Biochemist: The target is a lipoprotein from Hymenobacter, possibly just one domain of it.

Its sequence is: MEPEPAPADTQAAFEADFSLQHQQQAFLPGMTQPELTVRLEELKYTFCPEGLMCFVGPSAWPELNVTDAQGRTQRVVFTPFNAQRVPSTAWLDTTSVRANNRRYVFTYQRWQIVKPLGRGVYPGKSDFTLWFRINRIGK

The starting design is an 85-residue minibinder: SDRIREIVASYAPRIAAARSKADLARLSREIRADLDRRLGDPDARYTLNFELNSAGGRRFILLSVTVRRRGSRVLEYYPFAFRRR

Backbone model:
């Protein structure tokens, strides 16, 4: 069985909402000489299919691979499950990333399943669309 | 969508201080009522699911806010994580 191909690369603007599917890559601010390249590398999730009883509610937690203008990569983790440190008692789904000699604030906003699922159907990673925003902070 | 995140975020201190599942259930009703009133979308329904979690020796509360709109097949979820006191 052949693996499903990754979604097509896309581009996104800073300070604007954009979405990623699992294994999709976005270039910011565009594909020509991008400042950042962001890939949704890993997605951990729980889901309760319609018509079933579940002990846990729905959740989806992304891990991103972020590449800077010089090709250096780092992993950006929003989930507390993989973080060595959980820095805030009032933590929202944001994190600060240093790259290109500056600071960015990544916000993980929401996730969607846009295609209807049948009753009792558990979604795969390809069914998820996650929404982000990246704000550039001063020097 | 930014409005949902702002409203829920304003409850962060109360969520972090919750001592029981009963506290979280009461907060769920309060937050849902606040979302209904302030967003004013008659077609939207909000469901809040809290989960107490422990990972890497840390305790935290996960919240998922599910939004369903009448006449829409799209399911939309807003994730939140709060460090527990």
């Amino acid at each position: 069985m052949e693996p499903e191909p990754a979604p097509a690369d896309t581009q996104a603007a800073f300070e604007a909402d954009f979405s990623l599917q699992h294994q999709q890559q976005a270039f910011l601010p565009g594909m020509t000489q991008p400042e950042l390249t962001v890939r949704l590398e890993e997605l951990k999730y729980t889901f309760c299919p319609e018509g079933l009883m579940c002990f846990v509610g729905p959740s989806a937690w992304p891990e991103l691979n972020v590449t800077d203008a010089q090709g250096r990569t780092q992993r950006v983790v929003f989930t507390p499950f993989n973080a060595q440190r959980v820095p805030s008692t009032a933590w929202l789904d944001t994190t600060s990333v240093r790259a290109n000699n500056r600071r960015y604030v990544f916000t993980y906003q929401r996730w969607q399943i846009v295609k209807p699922l049948g009753r009792g159907v558990y979604p795969g990673k390809s069914d998820f669309t996650l929404w982000f925003r990246i704000n550039r902070i001063g020097k | 969508s930014d409005r949902i995140r702002e409203i829920v975020a304003s409850y962060a201190p109360r969520i972090a201080a919750a001592r029981s599942k009963a506290d979280l259930a009461r907060l769920s009703r309060e937050i849902r009522a606040d979302l209904d009133r302030r967003l004013g979308d008659p077609d939207a329904r909000y469901t809040l699911n809290f989960e107490l979690n422990s990972a890497g020796g840390r305790r935290f509360i996960l919240l998922s806010v599910t939004v369903r709109r009448r006449g829409s097949r799209v399911l939309e979820y807003y994730p939140f994580a709060f460090r527990r006191r």

Where does it sit on the target?

Structural biologist: The site combines strands, which carry the target's Trp61 and the stretch from Thr107 to Ile113, with loops bearing its Pro58, Pro80, Phe81 and Trp91. Every structure and binding change here is a computational prediction, not an observation.

Biochemist: Each round builds on the best design so far. The first is Asn53Thr, in the binder's first strand, where asparagine rests against the target's Phe81. Is it a predicted improvement?

Structural biologist: No, binding comes out neither better nor worse. Threonine only grazes that ring, suggesting the asparagine contact contributes little. Asn53 stays.

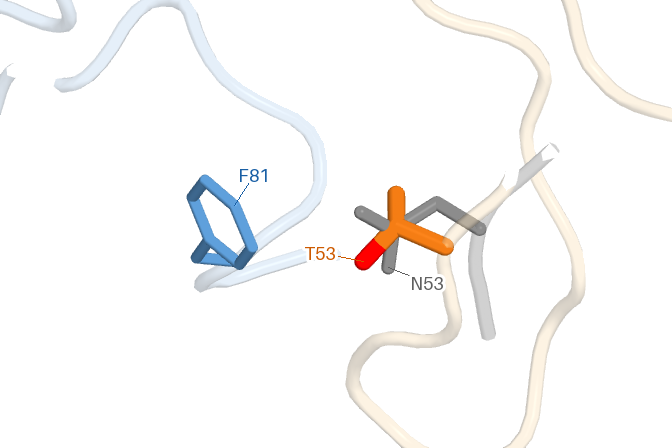
Asn53Thr beside the target's Phe81, with the old side chain gray, the new one orange and target residues blue. Only one of the repeated predictions is pictured each time, with dashes for its possible hydrogen bonds; the discussion ignores those that don't recur across predictions.

Biochemist: The binder's Tyr77, in the third strand, lies against the target's Pro58 and Trp111 and pairs with the latter's backbone. Does Tyr77Arg help or hurt?

Structural biologist: It hurts predicted binding badly and is dropped. No reliable bound structure emerges, but a flexible, charged chain is probably a poor substitute for an aromatic ring among those nonpolar surfaces.

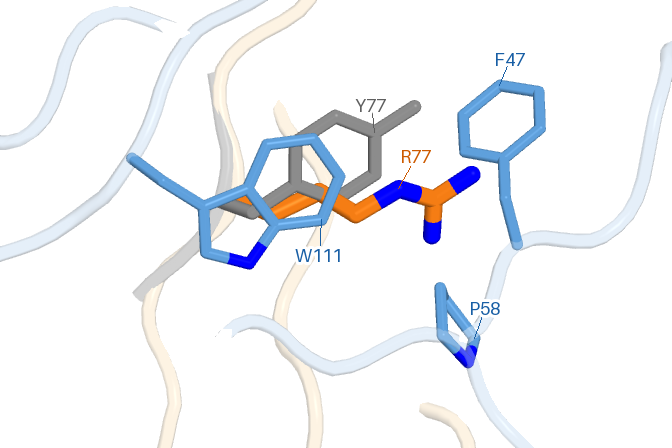
Tyr77Arg with the target's Phe47, Pro58 and Trp111.

Biochemist: Further along that strand, Pro79 contacts the target's Trp61 and Tyr108. Does Pro79Lys raise binding?

Structural biologist: It doesn't; it lowers predicted binding, so proline stays. The new contacts are uncertain, though lysine may be too long, or its charge too costly to bury.

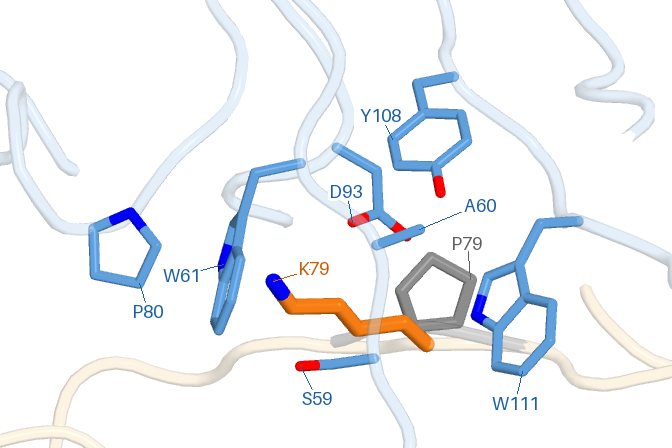
Pro79Lys with target residues including Trp61, Tyr108 and Trp111.

Biochemist: What does Pro79Phe, replacing the same proline against the same rings, do to affinity?

Structural biologist: It reduces predicted affinity sharply and is discarded. The binder cannot be placed with confidence. Since an uncharged ring also fails, limited room is a plausible explanation.

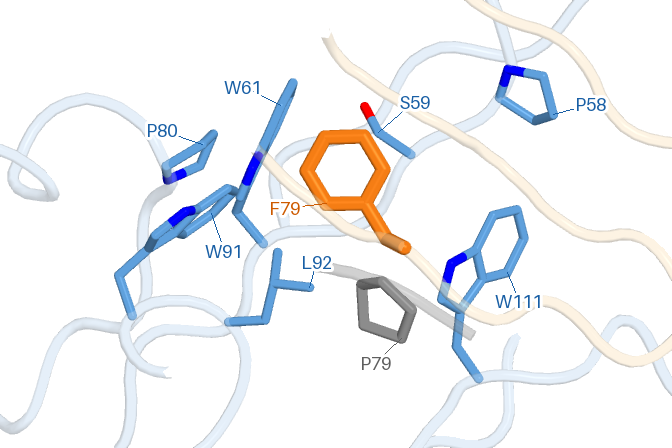
Pro79Phe with target residues including Ser59, Trp61 and Trp111.

Biochemist: The binder's neighbouring Tyr78 leans on the target's Arg110. Would Tyr78Phe be worth keeping?

Structural biologist: Not especially; computed binding barely changes. Phenylalanine keeps that contact, although the binder's Glu76 stops packing against the same arginine. The hydroxyl seems dispensable, but tyrosine stays.

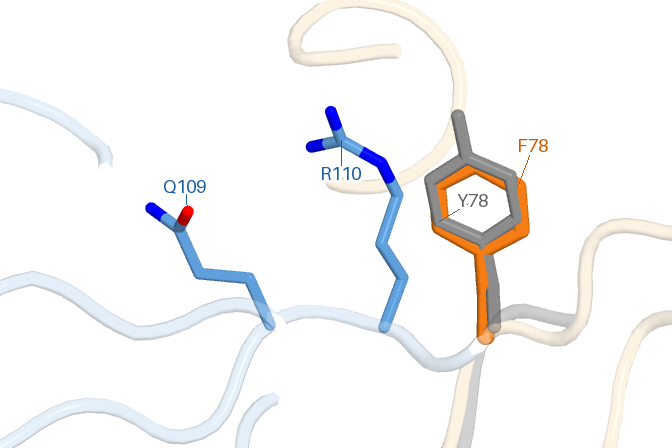
Tyr78Phe beside the target's Gln109 and Arg110.

Biochemist: In the binder's second strand, Arg58 hydrogen-bonds to the target's Gln84 backbone and touches its Val86. Tighter or looser after Arg58Lys?

Structural biologist: Neither, really, in the prediction. Lysine instead touches the target's Ala83 and bonds to its backbone, apparently an even trade along that loop. Arginine remains.

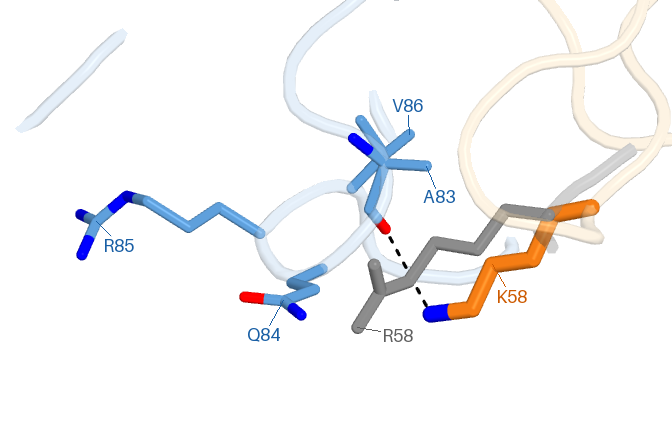
Arg58Lys with the target's Ala83, Gln84, Arg85 and Val86.

Biochemist: Arg5, in the binder's first helix, just brushes the target's Thr94, Thr107 and Gln109. Is Arg5Gln an improvement?

Structural biologist: No, modelled binding is about the same, so it is left out. Glutamine hydrogen-bonds to the target's Gln109 backbone, which may merely replace a bond to water.

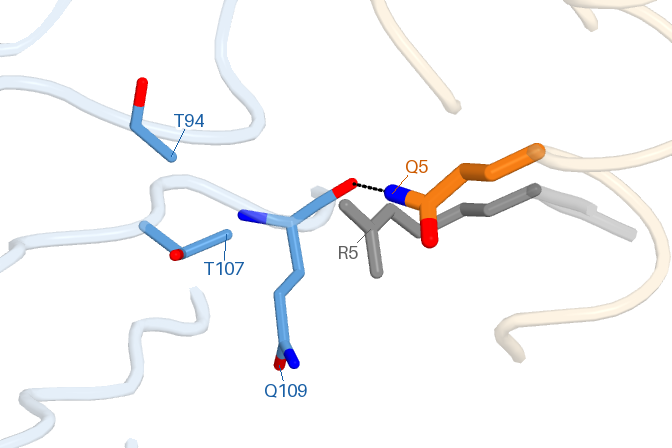
Arg5Gln near the target's Thr94, Thr107 and Gln109.

Biochemist: Back to the binder's Pro79, against the target's Trp61 and Tyr108. Does Pro79Ser hurt or help?

Structural biologist: It helps predicted binding greatly, and this becomes the best design so far. Serine nestles against the target's Ser59 and Trp61 and hydrogen-bonds to its Trp111 and the backbone of its Ala60. The binder's Ala81 and Arg83 gain contacts with the target's Pro80 and Val86 respectively, while its Asn53 loosens from the target's Phe81. Given lysine and phenylalanine, removing proline is not enough; the spot seems to suit a small hydrogen-bonding residue.

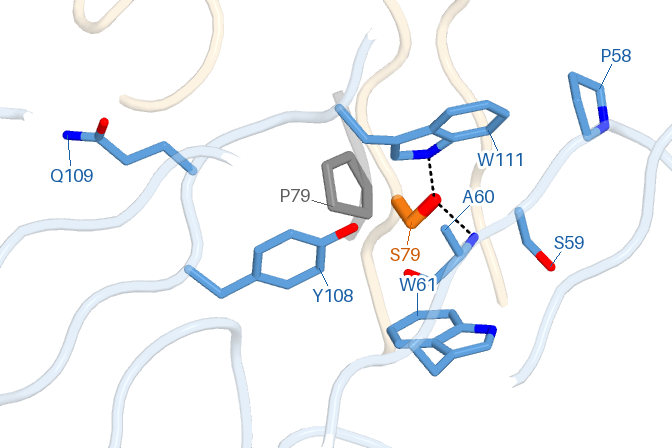
Pro79Ser with target residues including Ser59, Ala60, Trp61 and Trp111.

Biochemist: Next come Tyr77Asp and Ala81Arg together, both in the third strand. The tyrosine now contacts the target's Phe47, Pro58 and Trp111, and the alanine its Trp61 and Pro80. Does the pair raise binding?

Structural biologist: It doesn't; predicted binding falls steeply, and neither is kept. There is no dependable complex to inspect. Both put charge against nonpolar rings, so either or both could be responsible.

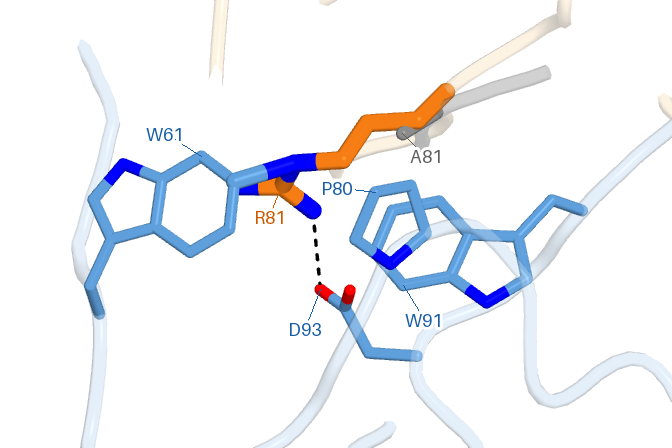
Ala81Arg with the target's Trp61, Pro80, Trp91 and Asp93.

Biochemist: Leu62, in the binder's second strand, now touches the target's Phe81. What does Leu62Lys do to affinity?

Structural biologist: It leaves predicted affinity alone, and leucine stays. Lysine only skims the target's Pro80, so the leucine contact is probably not essential.

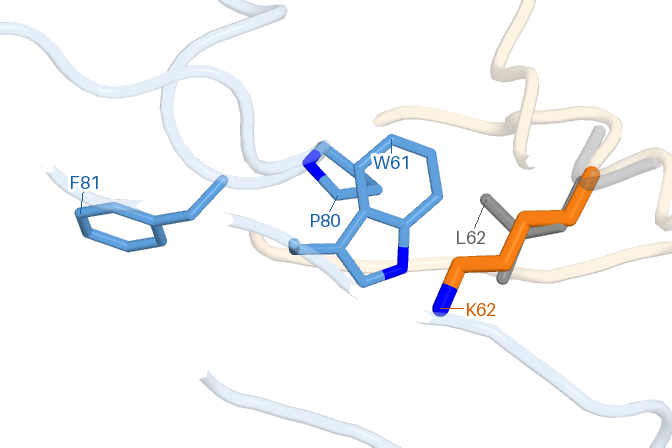
Leu62Lys near the target's Trp61, Pro80 and Phe81.

Biochemist: Arg58Lys comes up again, with the binder's arginine now hardly reaching the target's Ala83 and Val86. Is it worth adopting here?

Structural biologist: Not especially; expected binding hardly moves. Lysine makes just a glancing contact with the target's Gln84, consistent with a peripheral position.

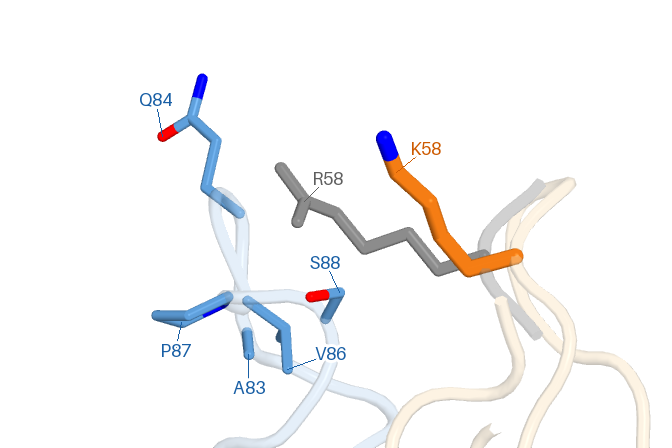
Arg58Lys with target residues including Ala83, Gln84 and Val86.

Biochemist: And Leu62Glu, again replacing the leucine against the target's Phe81: tighter or looser?

Structural biologist: Neither, as modelled, so it is set aside. Glutamate hydrogen-bonds to the target's Trp61. With either charge tolerated, this position may be partly exposed to water.

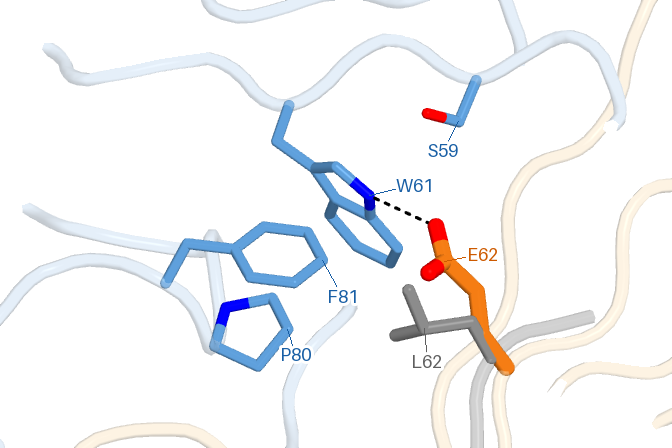
Leu62Glu with the target's Ser59, Trp61, Pro80 and Phe81.

Biochemist: In the binder's third strand, Tyr78 rests on the target's Gln109 and Arg110, while Phe82 grazes the target's Trp91. Is Tyr78Gln with Phe82Tyr an improvement?

Structural biologist: No, a large predicted regression, and both are dropped. The binder's placement becomes uncertain. Losing the ring at 78 could cost packing, or the extra hydroxyl at 82 could crowd the interface; this round cannot separate them.

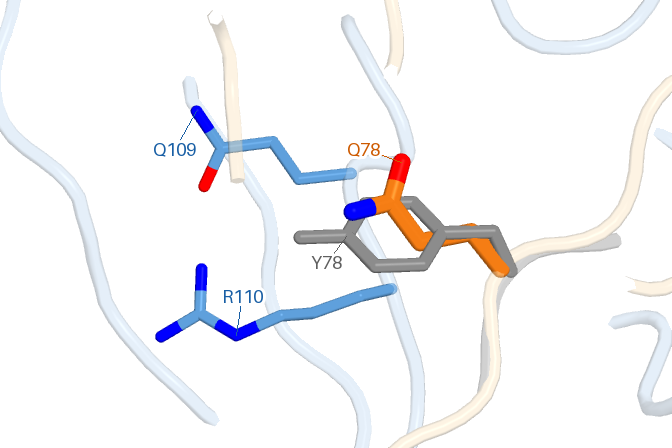
Tyr78Gln beside the target's Gln109 and Arg110.

Biochemist: Now Leu62Phe with Glu76Arg. The leucine touches the target's Phe81; the third-strand glutamate forms a salt bridge with the target's Arg110 and a hydrogen bond to its Gln112. Help or hurt?

Structural biologist: They hurt predicted binding severely and are discarded. No trustworthy arrangement emerges. Charge reversal beside the target's Arg110 is a plausible cause, but the bulkier ring at 62 cannot be excluded.

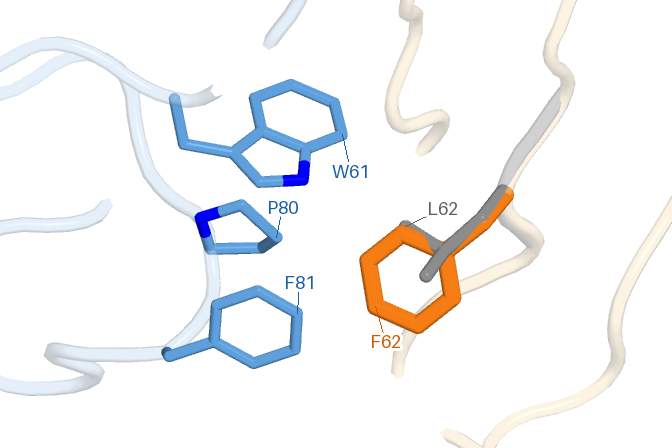
Leu62Phe, overlaid on the earlier design's pose, with the target's Trp61, Pro80 and Phe81.

Biochemist: The binder's Ala81 sits against the target's Trp61 and Pro80. Does Ala81Ile raise binding?

Structural biologist: It doesn't; computed binding drops, so alanine stays. Isoleucine keeps both contacts and adds the target's Leu92, while the binder's Arg83 loses its packing and hydrogen bond with the target's Val86. The branched chain may strain an already snug fit.

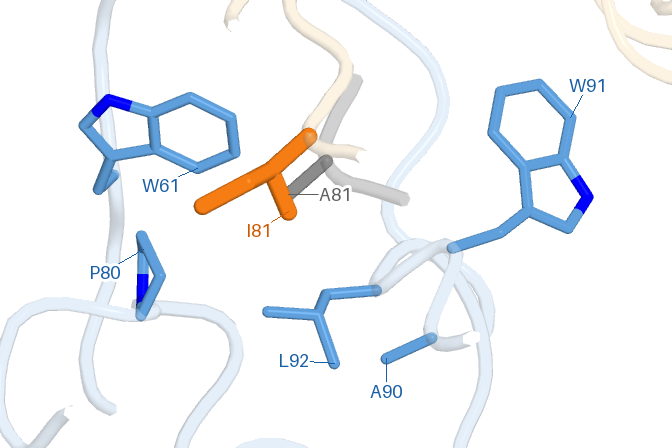
Ala81Ile with target residues including Trp61, Pro80 and Leu92.

Biochemist: Gly56, in a binder loop, has no consistent target contact. What does Gly56Met do to affinity?

Structural biologist: It leaves predicted affinity unchanged, and glycine remains. Methionine reaches the target's Pro80 and Phe81, while the binder's Arg83 loses its bond to the target's Val86 backbone. The cost of ordering a flexible side chain may offset the added packing.

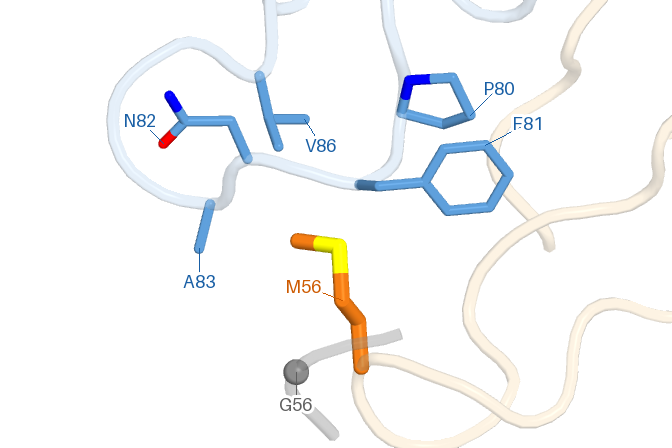
Gly56Met with target residues including Pro80, Phe81 and Val86.

Biochemist: Phe82Ala removes the binder ring that grazes the target's Trp91. Would it be worth keeping?

Structural biologist: Yes, predicted binding improves, and it joins Ser79 in the best design so far. Alanine settles against the target's Trp91, as do Ala12 and Ile15 of the binder's first helix, so the large ring may have been obstructing them. The binder's Leu75 also gains packing with the target's Ile113, although binder residues Ala55 and Arg83 lose their contacts with the target's Phe81 and Val86 respectively.

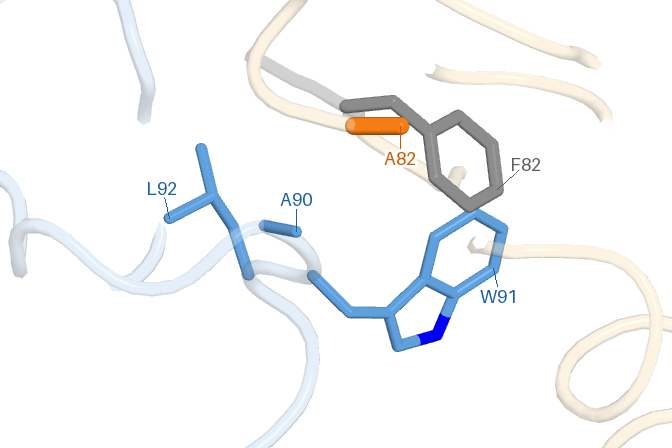
Phe82Ala with the target's Ala90, Trp91 and Leu92.

Biochemist: The binder's Arg5 now forms a salt bridge with the target's Asp93 and touches its Thr107 and Gln109. The binder's Phe80, in the third strand, lies on the target's Trp91. Tighter or looser after Arg5Tyr plus Phe80Arg?

Structural biologist: Much looser, by prediction, so neither stays. The bound geometry is unresolved. Losing the salt bridge, putting charge against the tryptophan, or both could explain it.

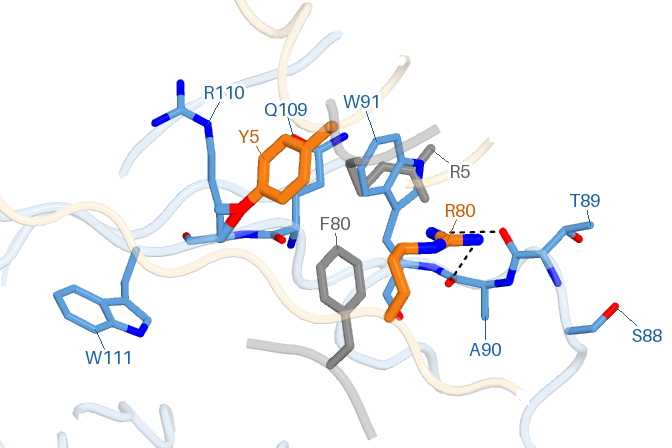
Arg5Tyr and Phe80Arg with target residues including Trp91 and Gln109.

Biochemist: The binder's Asn53 scarcely reaches the target's Phe81, and its loop residue Val74 contacts the target's Gln112 and Val114. Is Asn53Leu with Val74Gln an improvement?

Structural biologist: Yes, a predicted improvement, and both are carried forward. Leucine covers the target's Pro80 and Phe81, while glutamine touches the target's Gln112 and hydrogen-bonds to its Ile113 backbone. The binder's Leu75 gives up its backbone bond and packing with that isoleucine, and its Glu76 stops packing against the target's Arg110. Better nonpolar contact or the new hydrogen bond could account for the gain; neither change is tested alone.

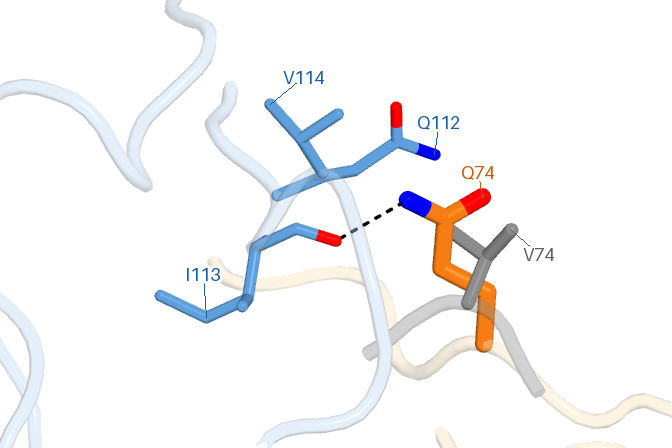
Val74Gln with the target's Gln112, Ile113 and Val114.

Biochemist: Which design is best overall?

Structural biologist: The one combining Asn53Leu, Val74Gln, Pro79Ser and Phe82Ala. It is predicted to bind far better than the start, with a confidently modelled interface.

Its sequence is: SDRIREIVASYAPRIAAARSKADLARLSREIRADLDRRLGDPDARYTLNFELLSAGGRRFILLSVTVRRRGSRQLEYYSFAARRR

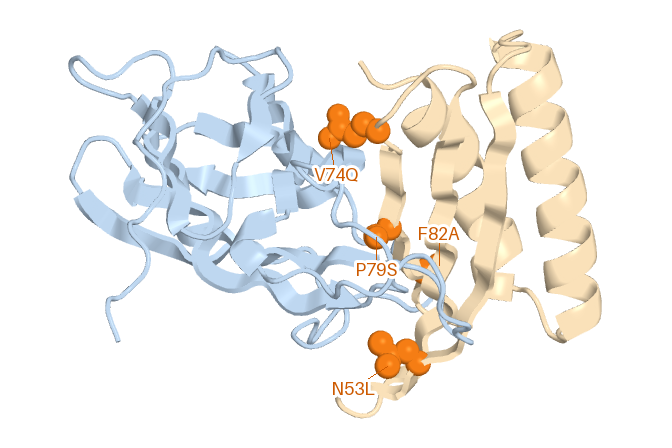
The whole final complex, with the target pale blue, the binder pale orange and side chains that differ from the start as orange spheres.

Biochemist: What does this target want from a binder?

Structural biologist: The predictions favor an interface built on the binder's third strand, whose backbone bonds to the target's Trp111, Leu92 and Ala90. Along it they favor aromatic Tyr77, a small hydrogen-bonding serine at 79, and alanines at 81 and 82. Keeping 82 small appears to let the binder's first helix join its Phe80 around the target's Trp91. Either tyrosine or phenylalanine serves at 78.

Beyond that strand, the binder's Leu53 and Gln74 are favored as a pair, while its positions 56, 58 and 62 tolerate the single changes tried. The predictions argue against bulk at 79, 81 and 82, and against charge at 77. With less certainty, because those changes come in pairs, they also discourage losing the rings at 78 and 80, reversing the charge at 76, or giving up the salt bridge from the binder's Arg5 once it forms.